Researcher: The target is L-2-amino-thiazoline-4-carboxylic acid hydrolase from Bacillota: MAYNELFALAFVAPYLASGKRIPPQTIQEMMRRSLYHIKWYFARTDLNTDRGKAENKKSIMKYVKWYTPEKERQYPTSFKVDLVGQPYEGACYYRITRCPVCAYAEKLGVSELMPLFCELDEVMIALQRGVLHRTQTIAGGGDCCDYFITGGKA

The starting design is a 63-residue minibinder: QRDLDFGDYDNRQEVLEYMEEKMVEVAEDFKDFSGFDEDNDVGVVVYIIVYVEFDDYLEYNLR

Predicted structure:
Amino acid sequence: MAYNELFALAFVAPYLASGKRIPPQTIQEMMRRSLYHIKWYFARTDLNTDRGKAENKKSIMKYVKWYTPEKERQYPTSFKVDLVGQPYEGACYYRITRCPVCAYAEKLGVSELMPLFCELDEVMIALQRGVLHRTQTIAGGGDCCDYFITGGKA
Amino acid sequence: QRDLDFGDYDNRQEVLEYMEEKMVEVAEDFKDFSGFDEDNDVGVVVYIIVYVEFDDYLEYNLR
């Protein structure tokens, strides 16, 4: 979803504009409050429903299909996304094995922001009435970011 | 970029303008870097809210 990419970059802009004087955790708190200000946007999706899960899977498939030899030549750090290791057939699950947000943060020398941004994925999923079951992130030193999403409550 | 005194409240408007310019630059630069061009309506809302939060931060922390 476009908001994920822009959210990462919105961390970067205030951090750089302040000359890194704003602590990264303060930037995370600013973004957390911003997510609650637009909770109505997230509430349009209900991950407890078949429609909400289908919408999430459709968004995921855009990233899965992104990887082609032509795209890799043009954008060597862009997303690699697959479904390897899904818990069961048809699960709302994906794995990011290459993240352009992490690569861009490294290019700009602001990688310290990435773990704090990644923590907000849980908030965004919760606002859609889902639960994120993630065991690792690239930003945290893992081999991938593994996203398994279930409905929060029936 | 500009050598703005981030701690000077009298420069608040210039700091806010610089932050806005930076957000636009970074968003376009990332789009070129990653090759992804996604729906921008959510991005505009996030942009506005981050700008408001940054403005609030300056108000509380420049006095």

How does it sit?

Modeller: All structures and binding outcomes here are computed predictions, not measurements. The binder's first helix lays M19, M23, V26 and F30 along the target helix spanning E5 to A17, while binder D29, F30 and F33 meet target Y104. The second helix places V46, V50 and F54 against target F7, A10 and P14, and its E53 forms a salt bridge with target R33.

Researcher: Binder F30 touches target E5, L9, P100, V101 and Y104, and loop residue F36 touches target Y63 and W66. Is F30E/F36L neutral for binding?

Modeller: No, it's predicted to be detrimental. L36 keeps its partners, but E30 packs only against target L9 and sits near the similarly charged E5. Lost packing and repulsion are plausible causes, though neither mutation is isolated.

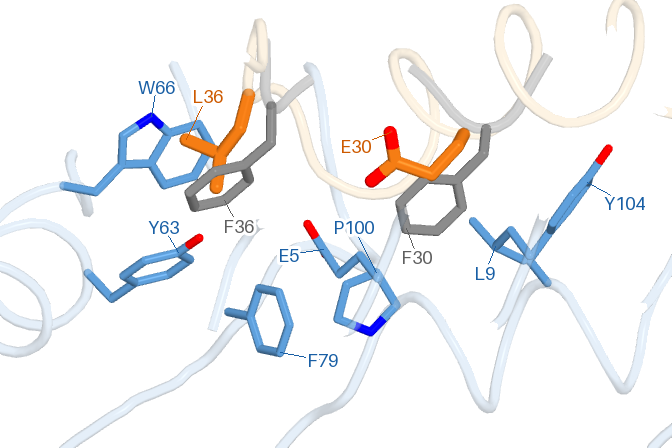
F30E/F36L near target E5, L9, Y63, W66 and Y104, with old side chains gray, new ones orange and target residues blue. In every panel, a dashed line is a polar contact in that particular model; a bond that most other predictions lack is treated as absent in the text.

Researcher: E38, in the binder's loop, touches target A2, and Y57, in its second helix, covers target I22, T26 and M30. What is the impact of E38N/Y57L?

Modeller: Negligible, by prediction. The pose shifts, with N38 still on target A2 and L57 keeping only M30. The tyrosine's wider reach seems dispensable, but the parent sequence, our best so far, stays unchanged.

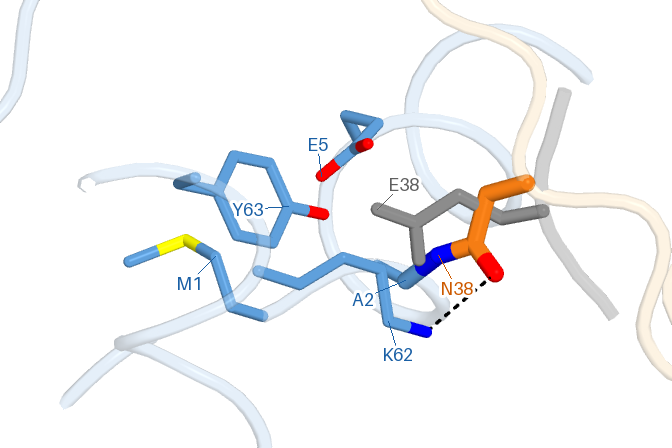
E38N with target M1, A2, E5, K62 and Y63.

Researcher: Binder loop residue F6 rests on target S18 and I22, and first-helix K22 on target A13 and L16. Would F6E/K22R beat the parent sequence?

Modeller: Probably not; they're modelled as even. E6 has no lasting contact and R22 only grazes target A13. Binder L4 now reaches target S18, perhaps compensating.

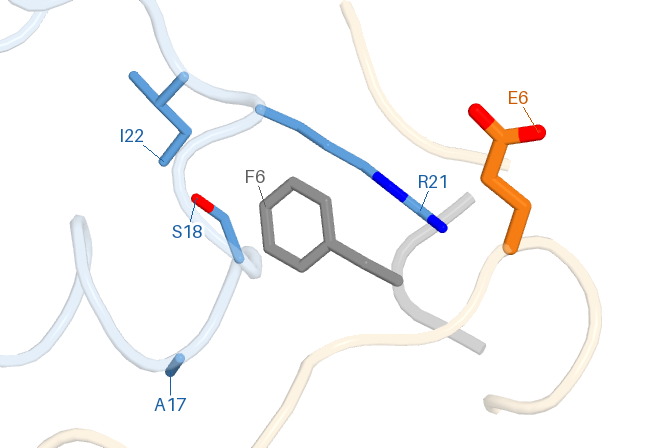
F6E with target A17, S18, R21 and I22.

Researcher: V26, in the first helix, lies against target L9. Would V26P compromise the binder's hold?

Modeller: Yes, a weaker hold is expected. P26 meets target Y104 instead, and binder I49 loses target H37 and I38. Proline lacks a backbone amide hydrogen and may distort the helix here.

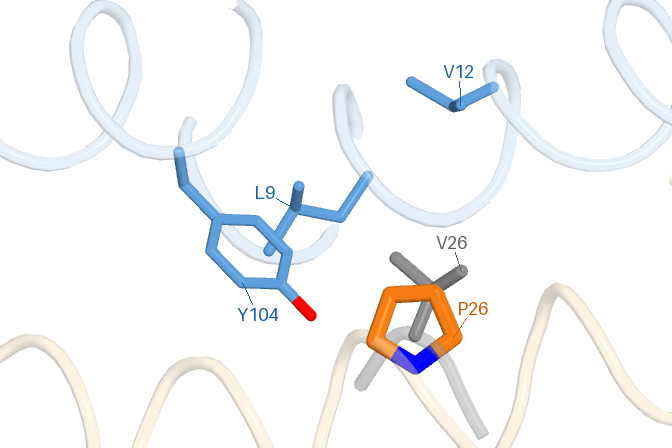
V26P with target L9, V12 and Y104.

Researcher: A turn along, binder D29 packs against and hydrogen-bonds to target Y104. Does D29P retain, exceed or fall short of the parent sequence's binding?

Modeller: It's predicted to retain it. P29 hardly reaches Y104, but the backbone of binder V26 now hydrogen-bonds there, and binder D3 gains a salt bridge to target R21. These may offset the loss.

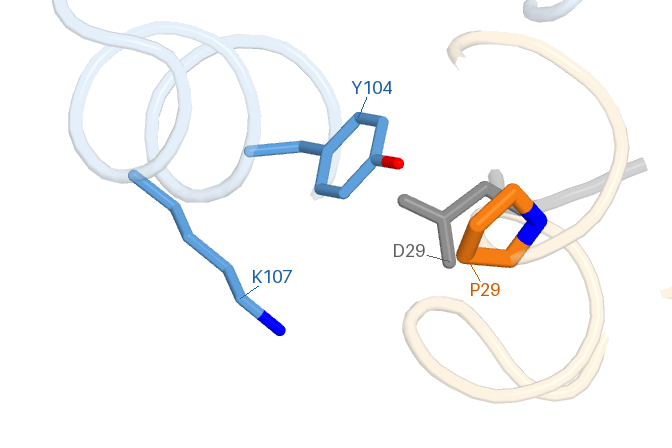
D29P with target Y104 and K107.

Researcher: F54, in the second helix, touches target P14 and I22. Is F54L a neutral change?

Modeller: Yes, neutral in the prediction. L54 keeps P14, and binder V50 picks up target F11. A smaller hydrophobic side chain apparently suffices.

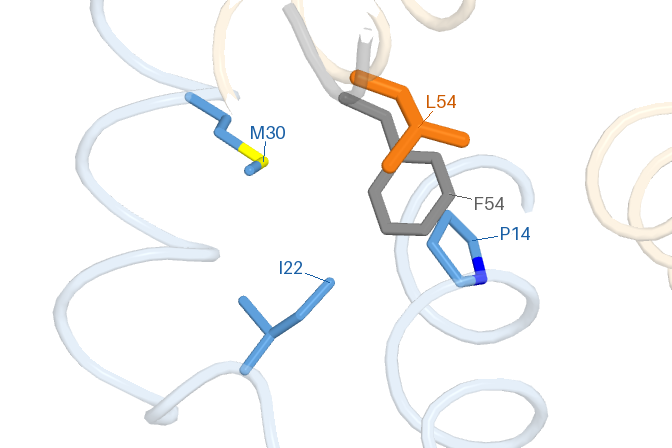
F54L with target P14, I22 and M30.

Researcher: Binder F30 spans target E5, L9 and the patch around Y104, while nearby D32 skims target Y75. How would F30L/D32A affect binding?

Modeller: The computed effect is negligible. L30 contacts target E5, L6 and L9, giving up the Y104 patch, and A32 still skims Y75. This suggests the earlier glutamate variant suffers from more than losing the ring, possibly from its charge.

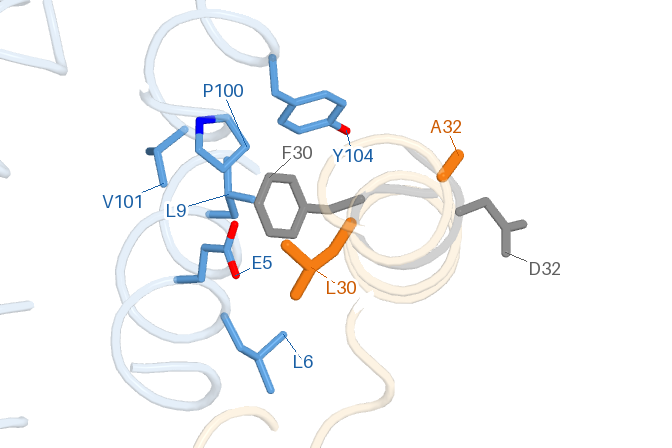
F30L/D32A with target E5, L6, L9, P100, V101 and Y104.

Researcher: Binder V26 contacts just target L9. Would a V26I variant outdo the parent sequence?

Modeller: Most likely, yes: predicted binding improves, and V26I is carried forward. I26 reaches target L9, V12, A13 and L108, while binder V50 gains target F11. The extra carbon probably fills a hydrophobic space that valine leaves open.

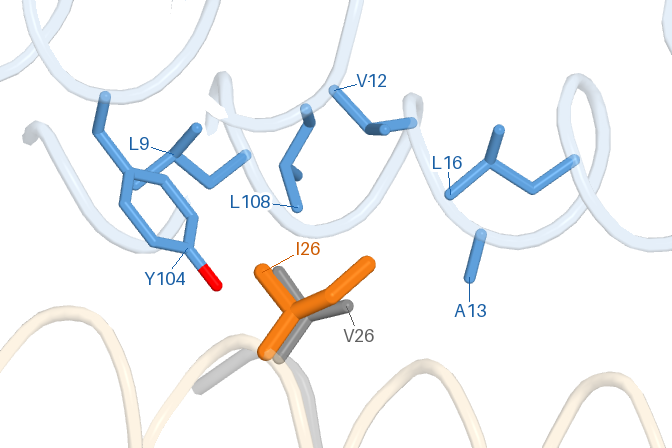
V26I with target L9, V12, A13 and L108.

Researcher: Second-helix E53 now lies against target F11, M30 and R33, with a salt bridge to R33. Would E53D loosen the hold?

Modeller: Yes, that's the prediction. D53 hydrogen-bonds to target S34 and H37 but loses the salt bridge and its earlier packing. The charge is unchanged, so shorter reach is the likely problem.

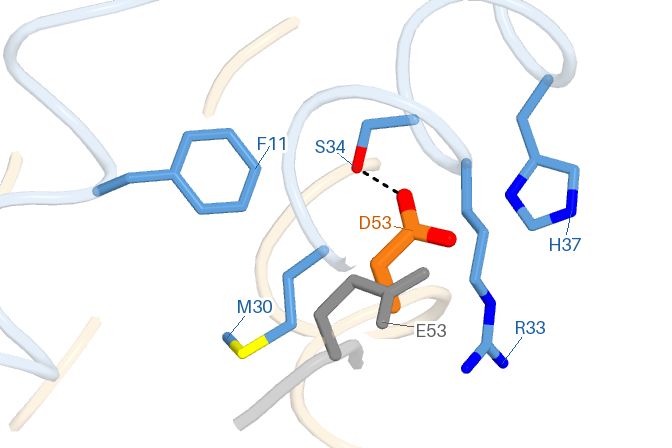
E53D with target F11, M30, R33, S34 and H37.

Researcher: First-helix M23 touches target A10 and A13, and second-helix V46 touches target F7. Does M23F/V46I match, exceed or trail the parent sequence?

Modeller: It exceeds it in modelled binding, and both mutations are kept. F23 sits on target L6 and A10, and I46 on target Y3, L6 and F7. Together they may enclose L6 more snugly, though their contributions can't be separated.

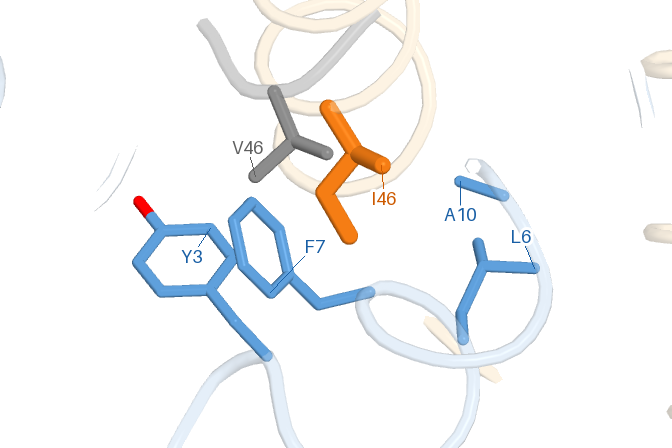
V46I with target Y3, L6, F7 and A10.

Researcher: Binder loop residue G35 grazes target W66 and Y75. E53 touches target F11 and S34, pairs with R33 and hydrogen-bonds to H37. Is G35L/E53S neutral?

Modeller: No, it's expected to hurt binding. L35 nestles against target Y63, W66, K71 and Y75, but S53 keeps only F11. Losing glutamate's polar interactions may outweigh the added loop packing.

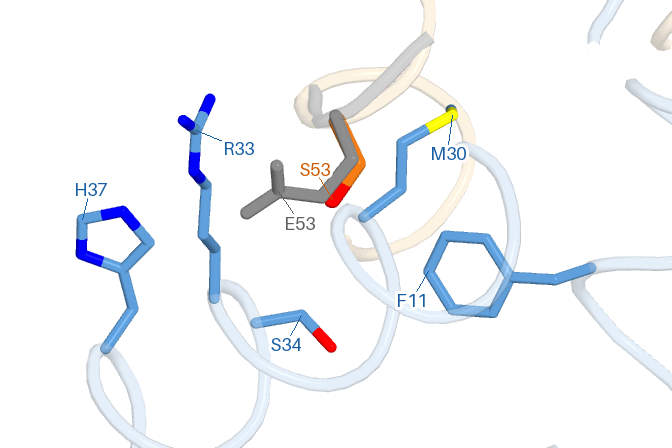
E53S with target F11, M30, R33, S34 and H37.

Researcher: First-helix E25 brushes target Y104, and binder F54 covers target P14, A17 and I22. How would you describe the impact of E25Y/F54N?

Modeller: Strongly negative, as modelled. Y25 finds no stable partner, while N54 hydrogen-bonds to target S34 and the M30 backbone. Binder I26 loses target L108, and V50 loses P14. A polar residue at 54 may favor a poorer placement away from the hydrophobic patch, though Y25 could contribute.

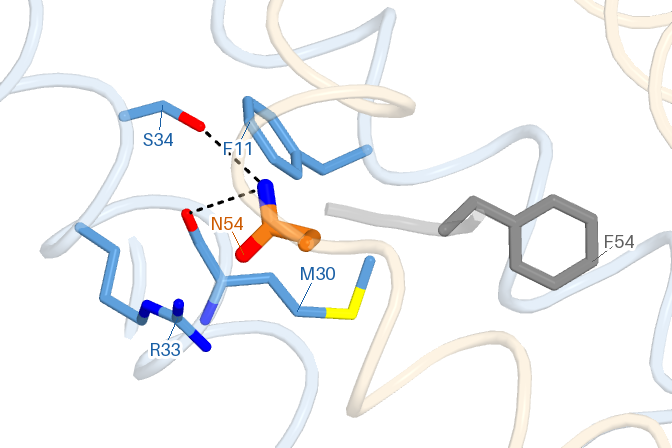
F54N with target F11, M30, R33 and S34, the old binder laid onto the new pose.

Researcher: V50, in the second helix, sits on target A10, F11 and P14. Would V50T bind better than the parent sequence?

Modeller: Probably not; it's predicted to fall far short. T50 instead touches target M31 and hydrogen-bonds to S34, and binder I26 loses target L108. Threonine is about valine's size, so its hydroxyl is probably what suits the original nonpolar site so poorly.

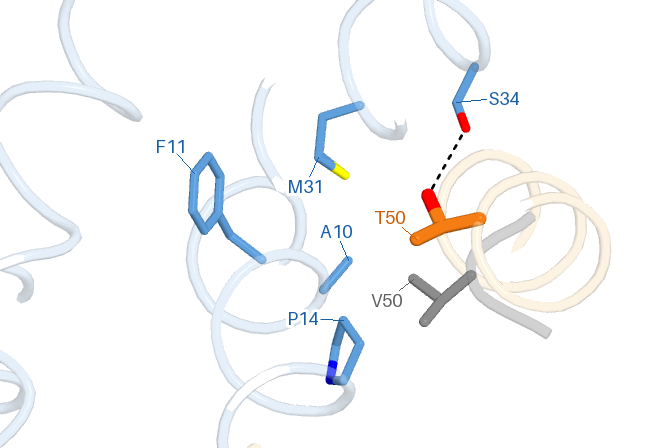
V50T with target A10, F11, P14, M31 and S34.

Researcher: With F23 and I46 in the parent sequence, binder E53 engages target F11, R33, S34 and H37. Would E53D compromise the hold in this background?

Modeller: Yes, severely, according to the prediction. D53 has only a hydrogen bond to target S34. Again, aspartate seems too short to replace glutamate.

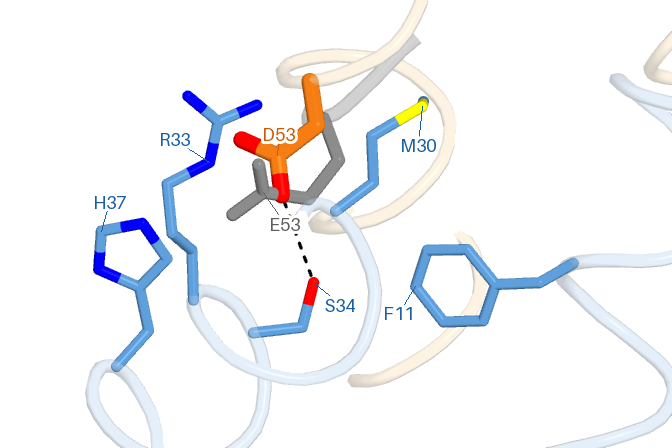
E53D beside target F11, M30, R33, S34 and H37.

Researcher: First-helix A27 touches target L6, and E53 has those same partners. Does A27H/E53Q retain, surpass or fall short of the parent sequence's binding?

Modeller: It's computed to fall short. H27 stays on target L6, while Q53 touches only M30, and binder I46 loses L6. Glutamine has glutamate's length without its charge, so charge may matter too, although histidine could also be crowding I46.

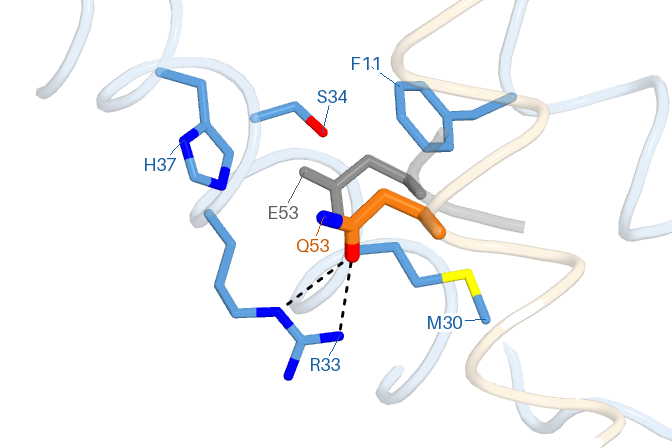
E53Q with target F11, M30, R33, S34 and H37.

Researcher: Binder F30 still contacts target E5, L9, P100, V101 and Y104, while second-helix V45 has no consistent partner. Is F30Y/V45F neutral?

Modeller: No, it's predicted to be beneficial, and both mutations join the parent sequence. Y30 keeps the ring's contacts and hydrogen-bonds to target E5, and F45 reaches target W40. Binder F36 also moves from target Y63 and W66 to E5 and L6. The hydrogen bond, the aromatic packing or both could be responsible.

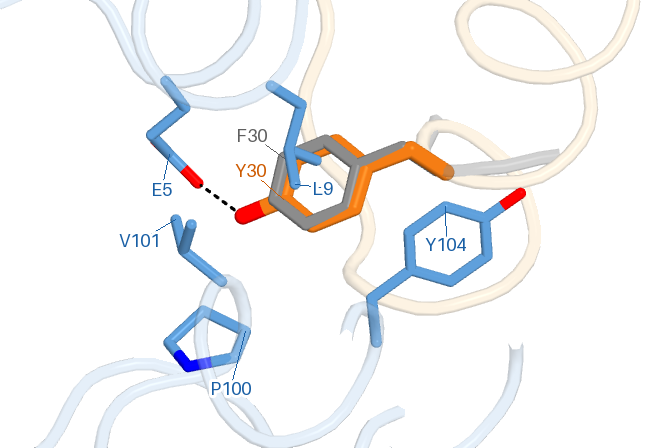
F30Y with target E5, L9, P100, V101 and Y104.

Researcher: Binder K22 lies along target A13 and L16. What impact would K22H have?

Modeller: A strongly negative one is expected. H22 keeps both partners and adds target A17, while binder F23 and A27 lose target L6, and E38 loses a hydrogen bond to target N4. The local contacts don't explain the drop; the distant losses might.

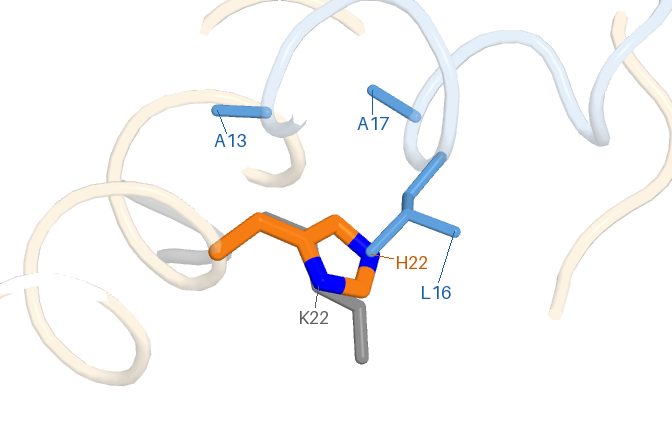
K22H with target A13, L16 and A17.

Researcher: Which design is best overall?

Modeller: M23F/V26I/F30Y/V45F/V46I, which has a confidently modelled interface and far better predicted binding than the start: QRDLDFGDYDNRQEVLEYMEEKFVEIAEDYKDFSGFDEDNDVGVFIYIIVYVEFDDYLEYNLR

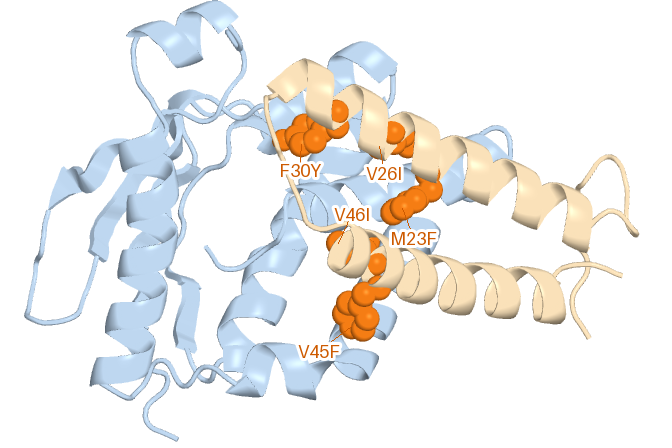
The final complex, with the target pale blue, the binder pale orange and side chains that differ from the start as orange spheres.

Researcher: What does this target want from a binder?

Modeller: The predictions favor hydrophobic coverage of the target helix from L6 to A17. On the binder, that means isoleucine at 26, valine at 50, phenylalanine or leucine at 54, and F23 together with I46. They also favor Y30 with F45, reaching target E5, Y104 and W40, and a glutamate at 53 beside target R33 and H37, where length and perhaps charge matter.

They disfavor proline at binder position 26, threonine at 50, aspartate at 53 and histidine at 22, where lysine serves and arginine appears tolerated. Glutamate at 30, asparagine at 54, and serine or glutamine at 53 also look worth avoiding, though each appears only alongside another mutation.